# Antibody Fv substitutions against a Streptomyces sigma factor-like protein

The target is a sigma factor-like helix-turn-helix DNA-binding protein from Streptomyces.

Target sequence: MADALASLPPAYREAIVESYAAGRTTRQTATALGLTHETVKSRVFHGLWQLRRILQEQGWASEAAGR

Starting Fv, with each chain numbered sequentially: VH: EVKLVESGGGLVKPGGSLKLSCAASGFTFSNPFDSWVRQTADKRLEWVASIPLLVNPSYSGSVKGRFTISRDIARNILYLQMSSLRSEDTAMYYCARLDNALLAMDHWGQGTLVTVSS VL: DVVVTQTPLSLPVSLGDQASISCRSSEVFSDDDLLSNLEWYLQKPGQSPKLLIYKVSNRAPGVPDRFSGSGSGTDFTLKISRVEAEDLGVYYCFDIFSLSQKFGGGTKLEIK

Here is the predicted structure of the unmutated complex.
């Protein structure tokens, strides 16, 4: 996880960390970072899209119902 | 006006190669996310590949190792380099761009036809 | 592998009818509210696919309110309250964020 997260572009990593690790909504993250809500959603989407594929390649899968 | 235009399709023999292009115009981008989607004669749609900004592209299992997606950001052109082509690669190839507000492919080109036949 | 099944494959209607199209996946499309992104696309004859619904239930710009999407988990539905001639074509469900990245097989909406 930490290695995969560190491999992301700084802007994507920042949007993910400020939302998920800090427990913020994407609107609150937008305010904290001085960005539009649309920009934060896009950065989170791009970062998580890549992160899930990195973790799948390493043999980790995201939680789904019934796992 | 936002526009995507594919080109480079044609007839090619099995085992051959072809490079598709998708010219984009009218976009102002901070974070483009581009994809190739193909449609076979039976009208089924199949995701082929996607290329986000600044991170690695991803490919469907059916094309991985044979196709390469790339993008010239300065010229605003998306590419698909296809090699080791097979008859099942015969399809209409669309480029599509994700809309940052919707997080969905809201912009599609008209398509370019690739026919792989002996 | 993941299978995404649309039913029916063909849906003959009279103009003014209500229509209902189902999308079902063998795997949950998204388990995160931020990333629940089931889309519906319409491809009219001779045209490229066009986005109709994003994030399960939101209409894309310019899409009439007779279109509505619903569902969660593995089961999703698109409804058209009063079918018009401009609605004819093939409908597909998809989730760009999913790891499977499978389109539904398509549902052809056509005149009886």
């Amino acid at each position: 996880m930490a290695d995969a997260l560190a491999s992301l572009p700084p802007a994507y990593r920042e949007a993910i960390v400020e939302s998920y690790a800090a427990g913020r909504t994407t609107r609150q993250t937008a305010t904290a970072l001085g960005l539009t809500h649309e920009t934060v959603k896009s950065r989170v989407f791009h970062g998580l899209w890549q992160l899930r594929r990195i973790l799948q390649e390493q043999g980790w899968a995201s939680e789904a119902a019934g796992r | 006006e936002v526009k995507l235009v594919e080109s480079g399709g044609g007839l090619v023999k099995p085992g051959g190669s072809l490079k598709l292009s998708c010219a984009a115009s009218g976009f102002t981008f901070s974070n483009p996310f581009d994809s190739w989607v193909r449609q076979t004669a039976d009208k089924r749609l199949e995701w082929v590949a996607s290329i986000p900004l600044l991170v690695n592209p991803s490919y469907s299992g059916s094309v991985k190792g044979r196709f390469t997606i790339s993008r010239d950001i300065a010229r605003n052109i998306l590419y698909l380099q296809m090699s080791s082509l097979r008859s099942e690669d015969t399809a209409m190839y669309y480029c599509a761009r994700l809309d940052n507000a919707l997080l969905a492919m809201d912009h599609w080109g008209q398509g370019t036809l690739v026919t792989v036949s002996s | 592998d993941v299978v995404v099944t649309q039913t029916p494959l063909s849906l003959p209607v009279s103009l003014g009818d209500q229509a209902s199209i189902s999308c079902r996946s063998s795997e949950v499309f998204s388990d995160d509210d931020l990333l629940s992104n089931l889309e519906w696309y319409l491809q009219k004859p001779g045209q490229s696919p066009k986005l109709l619904i994003y994030k399960v239930s939101n209409r894309a710009p310019g899409v009439p309110d007779r279109f509505s999407g619903s569902g969660s988990g593995t089961d999703f539905t698109l409804k058209i309250s009063r079918v018009e001639a401009e609605d004819l074509g093939v409908y597909y469900c998809f989730d760009i964020f999913s790891l499977s990245q499978k389109f539904g097989g398509g549902t052809k909406l056509e005149i009886k």

All structures and binding changes here come from a model's predictions for each variant, not from measurements.

Round 1. The starting Fv, the first template, receives glycine in place of heavy Val55, serine in place of heavy Ala101 and leucine in place of light Ile96. The old residues pack against target Pro9, Tyr12 and Gln50 (Val55), Glu38 (Ala101) and Phe45 (Ile96). The combination is predicted to improve binding and becomes the template. Heavy Ser101 hydrogen-bonds to target Glu38, and light Leu96 stays on Phe45. Heavy Gly55 makes little contact, but neighboring Leu54 gains backbone hydrogen bonds to target Tyr12 and Gln50, and Asn56 to Gln50. Glycine may let this loop settle closer, although no single substitution can be credited.

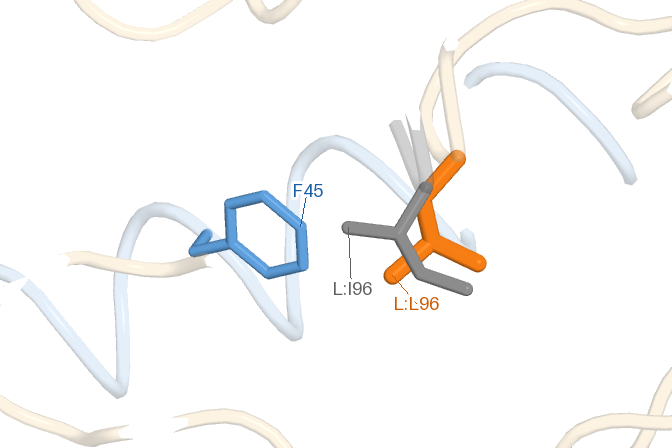
Leucine in place of light Ile96 beside target Phe45, with the old side chain gray, the new one orange and the target blue. Dashes in these pictures mark polar contacts in a single prediction; some don't hold up in repeat predictions, and the text doesn't count them.

Round 2. Glycine goes in place of heavy Leu53, which only grazes target Tyr12 and His46. This is computed to be favorable and is carried forward. The Gly53 backbone hydrogen-bonds to target His46, while heavy Asn31 loses its bonds to Ser42 and His46. Removing an underused side chain probably lets the main chain approach the target helix.

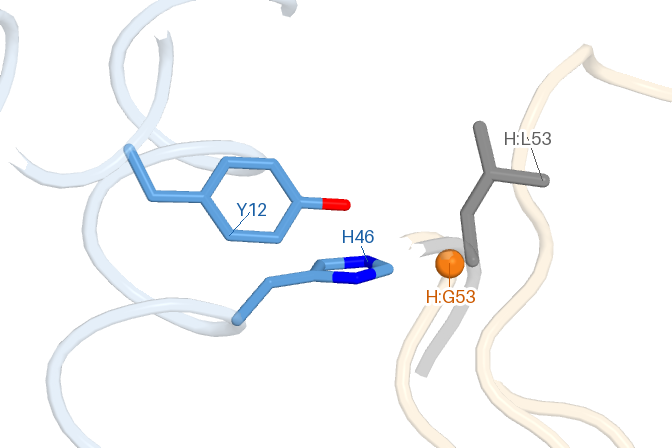
Glycine in place of heavy Leu53, with target Tyr12 and His46.

Round 3. Serine is tried in place of heavy Gly53, whose backbone bonds to target His46. The substitution is predicted to impair binding, so glycine stays. Like leucine before it, serine lacks that bond and merely brushes target Tyr12 and His46. Even a small side chain seems to hinder the backbone's approach.

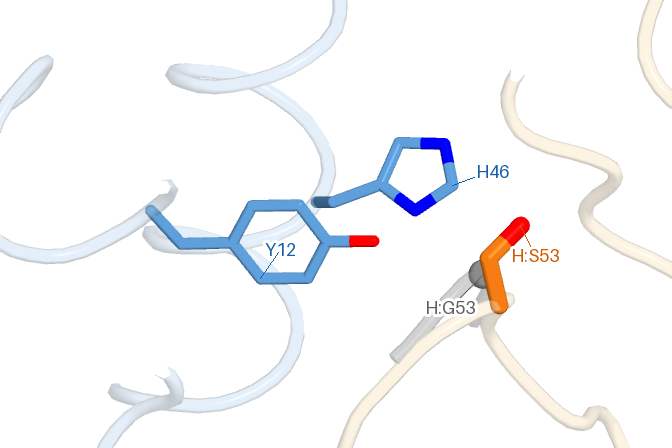
Serine in place of heavy Gly53, with target Tyr12 and His46.

Round 4. Alanine goes in place of light Ser98, which hydrogen-bonds through its backbone to target Arg53. The change is predicted to be neutral and is not adopted. Alanine makes the same bond, suggesting that the serine hydroxyl contributes little.

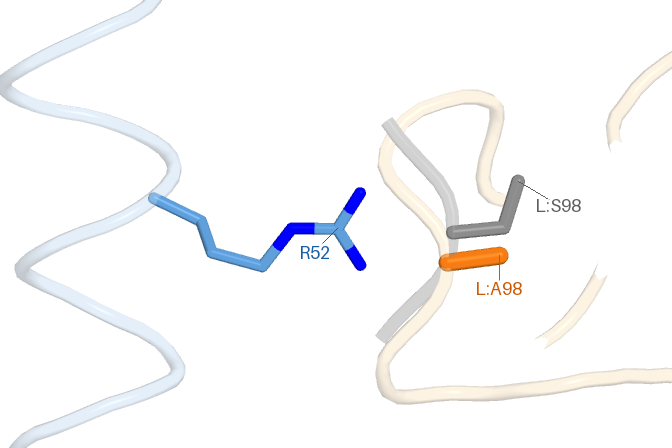
Alanine in place of light Ser98, with target Arg52.

Round 5. This variant has serine in place of heavy Phe33, glycine in place of light Glu27 and aspartate in place of light Asn37. Phe33 rests against target Phe45, His46 and Trp49, Asn37 skims Phe45, and Glu27 has no lasting contact. The set is predicted to be strongly deleterious and is dropped. The model cannot place the antibody reliably. Losing a ring from the aromatic cluster is a plausible cause, but the light-chain substitutions may contribute.

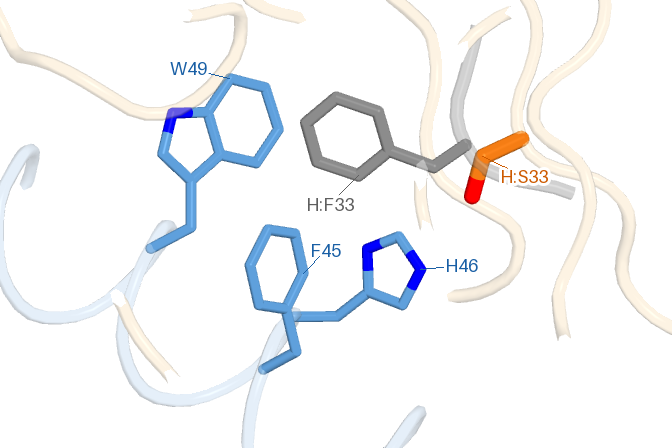
Serine in place of heavy Phe33, with target Phe45, His46 and Trp49.

Round 6. Aspartate goes in place of heavy Asn31, now in only faint contact with target Tyr12 and His46. The predicted effect is neutral, and the template stands. Asp31 packs against and hydrogen-bonds to target Tyr12, and adds a backbone bond to His46. Heavy Ser101 also gains a backbone bond to target Glu38. These contacts do not explain the lack of benefit.

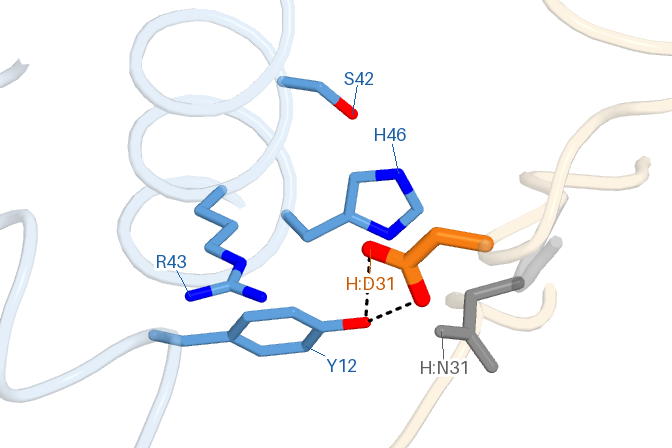
Aspartate in place of heavy Asn31, with target Tyr12, Ser42, Arg43 and His46.

Round 7. The substitutions are aspartate in place of heavy Pro52, aspartate in place of heavy Leu103 and arginine in place of light Ser100. Pro52 lies against target Trp49, Leu103 covers Lys41, Ser42 and Phe45, and Ser100 has no steady partner. Together they are computed to be highly unfavorable and are discarded. No dependable binding arrangement emerges. Both aspartates put charge where nonpolar side chains met aromatic rings, which is probably costly, though their effects cannot be separated.

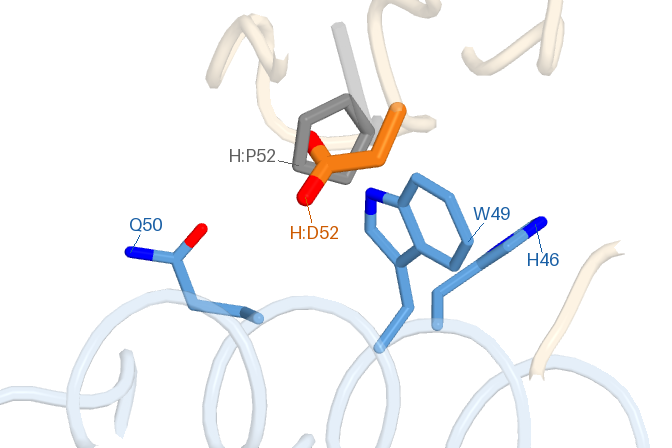
Aspartate in place of heavy Pro52, with target His46, Trp49 and Gln50.

Round 8. Serine alone goes in place of heavy Pro52, the residue against target Trp49. This is predicted to impair binding severely, and proline is retained. The complex again has no trustworthy geometry, so losing this proline can be damaging by itself. Its ring likely provides both a nonpolar face for the tryptophan and a restraint on the CDR-H2 backbone.

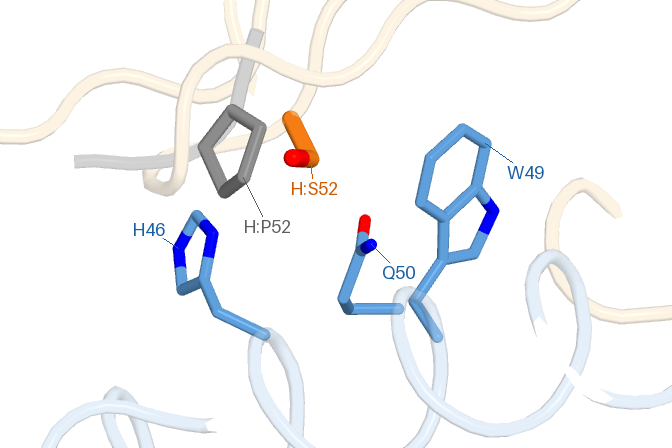
Serine in place of heavy Pro52, with target His46, Trp49 and Gln50.

Round 9. Valine goes in place of heavy Pro52, aspartate in place of heavy Leu103 and phenylalanine in place of light Leu96. Pro52 meets target Trp49, and Leu103 meets Lys41, Ser42 and Phe45. Leu96 packs on target Phe45 and bonds through its backbone to Trp49. The variant is predicted to be strongly deleterious and is set aside. Its placement is unresolved. Valine is nonpolar but lacks proline's backbone constraint, which may matter, although the charge or added bulk beside target Phe45 could equally be responsible.

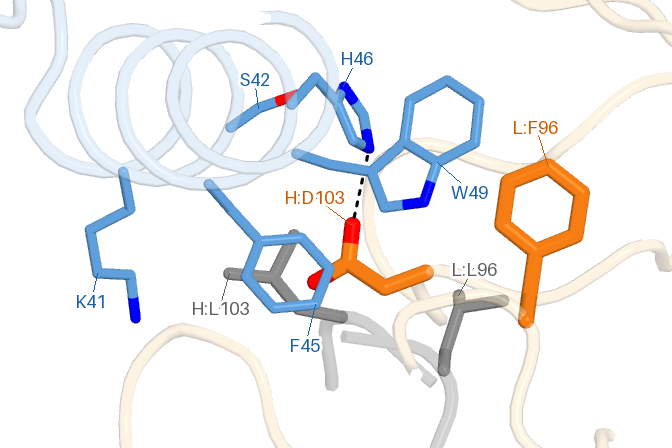
Aspartate in place of heavy Leu103 and phenylalanine in place of light Leu96, with target Lys41, Ser42, Phe45, His46 and Trp49.

Round 10. The light chain receives glutamate in place of Asp33, isoleucine in place of Leu34 and methionine in place of Phe97. Asp33 has no stable contact, and Leu34 touches target Lys41 and Val44. Phe97 packs against target Phe45, Leu48, Trp49 and Arg52, with backbone bonds to Arg52 and Arg53. The trio is predicted to be beneficial and becomes the template. Light Glu33 hydrogen-bonds to target Thr26, probably thanks to its longer reach. Light Ile34 keeps the old contacts and adds target Thr26, Phe45 and Leu48. Light Met97 retains the packing on target Phe45, Leu48 and Trp49 and the bond to Arg52, while light Leu35 takes up packing on Arg52. Fuller coverage of this nonpolar patch may explain the gain, which belongs to the set as a whole.

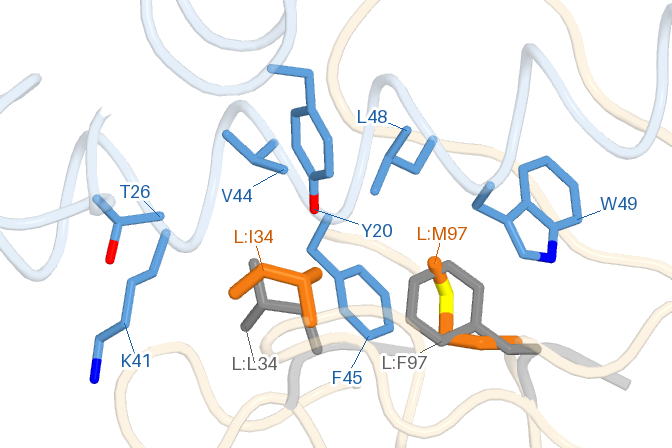
Methionine in place of light Phe97 and isoleucine in place of light Leu34, with target Tyr20, Thr26, Lys41, Val44, Phe45, Leu48 and Trp49.

Round 11. Aspartate goes in place of heavy Asn31, and proline in place of both light Ser100 and light Gln101. Asn31 grazes target His46, Ser100 has no steady contact, and Gln101 hydrogen-bonds to Trp49 and Arg53. The result is predicted to be neutral, leaving the template unchanged. Heavy Asp31 bonds to target Tyr12, and the prolines make little or no contact. Light Leu96 gains backbone bonds to target Trp49 and Arg53, while heavy Asn100 loses its bonds to Glu38 and Ser42. Gains and losses may roughly cancel.

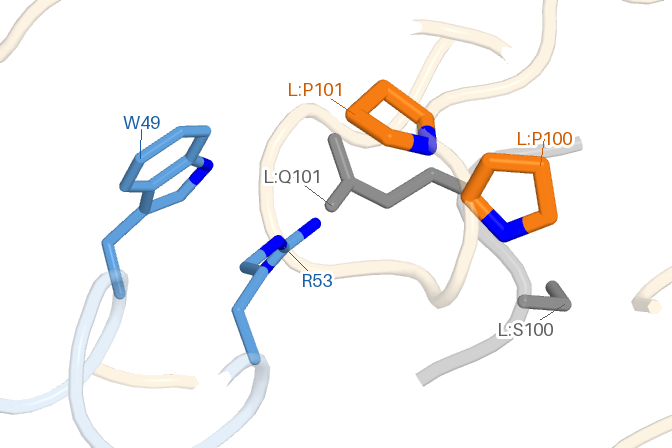
Proline in place of light Gln101 and light Ser100, with target Trp49 and Arg53.

Round 12. This variant carries aspartate in place of heavy Asn100, phenylalanine in place of light Leu35 and tyrosine in place of light Leu96. Asn100 hydrogen-bonds to target Glu38 and Ser42, Leu35 lies on Leu48 and Arg52, and Leu96 lies on Phe45. It is computed to be very unfavorable and is not kept. Heavy Asp100 and light Tyr96 make only glancing contacts, and light Phe35 holds just target Leu48. Light Glu33 also loses target Thr26. Repulsion from target Glu38 and crowding by the larger rings are both plausible causes.

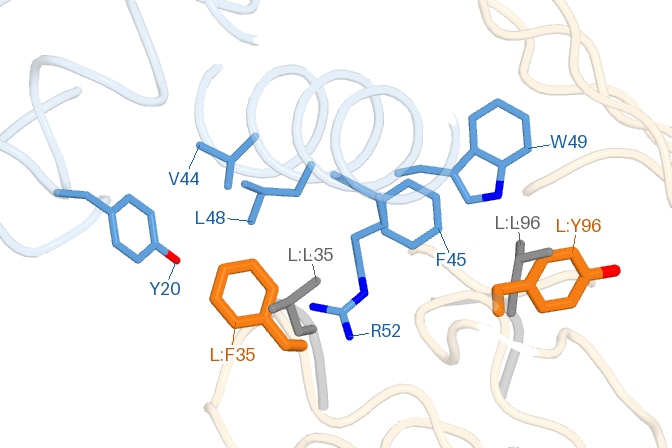
Phenylalanine in place of light Leu35 and tyrosine in place of light Leu96, with target Tyr20, Val44, Phe45, Leu48, Trp49 and Arg52.

Round 13. Valine goes in place of heavy Ser50, serine in place of heavy Leu98 and valine in place of light Leu99. Ser50 touches target Trp49, and Leu98 touches Phe45. Leu99 packs against target Arg52 and Ala61, with backbone bonds to Arg53 and Gln56. The set is predicted to impair binding greatly and is dropped. No reliable complex is obtained. Shortening the leucines may thin the packing, and valine may crowd target Trp49, but neither idea is tested alone.

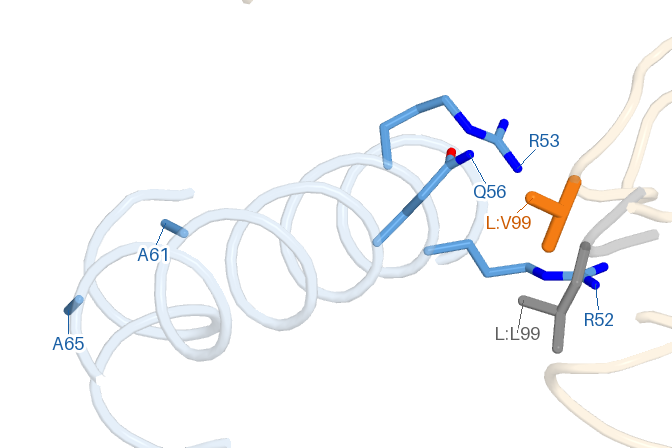
Valine in place of light Leu99, with target Arg52, Arg53, Gln56, Ala61 and Ala65.

Round 14. The substitutions are proline in place of heavy Leu98, isoleucine in place of heavy Leu103 and aspartate in place of light Glu33. Both leucines contact target Phe45, Leu103 also meets Lys41 and Ser42, and Glu33 bonds to Thr26. The combination is predicted to be severely deleterious, so the template stays. The antibody's position becomes uncertain. Proline and isoleucine could distort CDR-H3 around target Phe45, and aspartate may again fall short of Thr26.

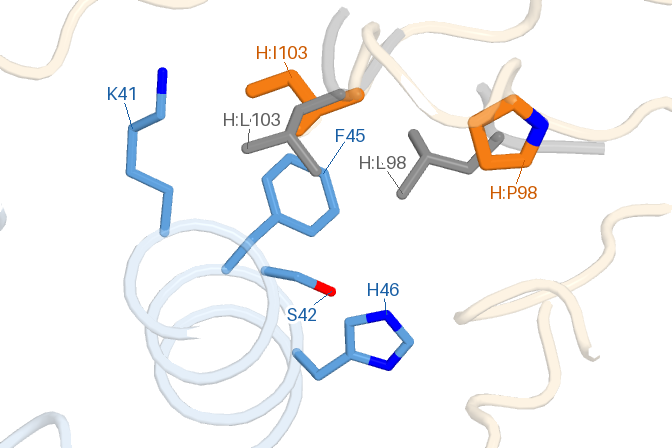
Isoleucine in place of heavy Leu103 and proline in place of heavy Leu98, drawn on the template's pose with target Lys41, Ser42, Phe45 and His46.

Round 15. Proline alone goes in place of light Gln101, which hydrogen-bonds to target Trp49 and Arg53. This is predicted to be neutral and is not adopted. Proline only brushes target Arg53, and light Ile34 loses Thr26. As in round 11, light Leu96 gains a backbone bond to target Trp49, which may compensate.

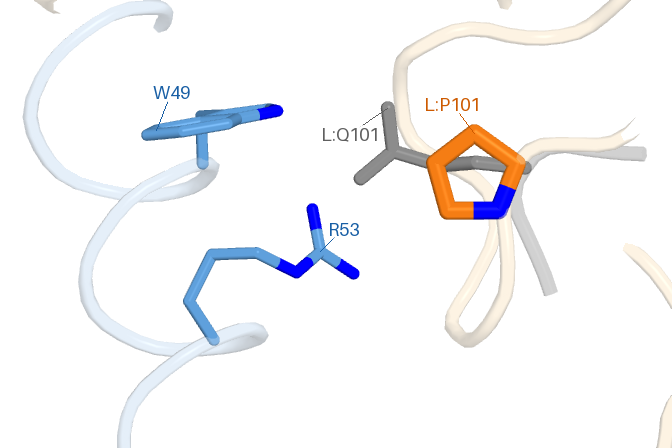
Proline in place of light Gln101, with target Trp49 and Arg53.

The best design is the round 10 template, which is predicted to bind far better than the starting Fv and has a confidently modelled interface. It carries the substitutions from rounds 1, 2 and 10: heavy Gly53, Gly55 and Ser101, and light Glu33, Ile34, Leu96 and Met97.

Final sequence: VH: EVKLVESGGGLVKPGGSLKLSCAASGFTFSNPFDSWVRQTADKRLEWVASIPGLGNPSYSGSVKGRFTISRDIARNILYLQMSSLRSEDTAMYYCARLDNSLLAMDHWGQGTLVTVSS VL: DVVVTQTPLSLPVSLGDQASISCRSSEVFSDDEILSNLEWYLQKPGQSPKLLIYKVSNRAPGVPDRFSGSGSGTDFTLKISRVEAEDLGVYYCFDLMSLSQKFGGGTKLEIK

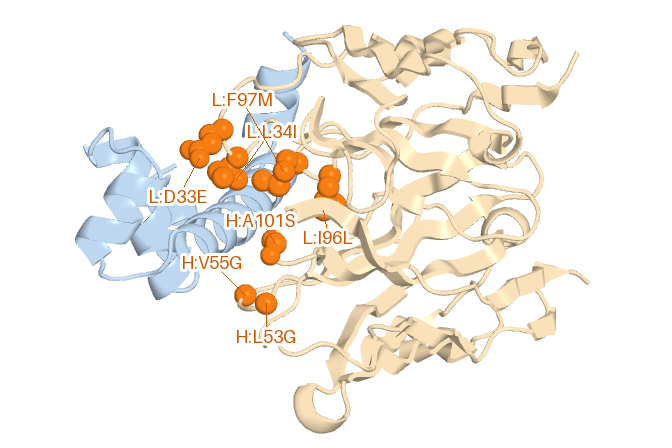
The final complex, with the target pale blue, the binder pale orange and side chains that differ from the start as orange spheres.

The predictions favor close nonpolar packing around target Phe45, Leu48 and Trp49, supplied by heavy Phe33, Pro52, Leu98 and Leu103 and light Ile34, Leu35, Leu96 and Met97. The clearest individual preferences are proline at heavy 52 and glycine at heavy 53, whose backbone reaches target His46. Around this core, the favored design offers neutral polar side chains to target Glu38 (heavy Asn100 and Ser101) and a glutamate to Thr26 (light Glu33). Light 98 and 101 tolerate the substitutions tried, and aspartate at heavy 31 brings no predicted gain. Side chains at heavy 53 are best avoided. So, on the weaker evidence of combined substitutions, are charged or small polar residues in the core, aromatic rings at light 35 and 96, and an acid facing target Glu38.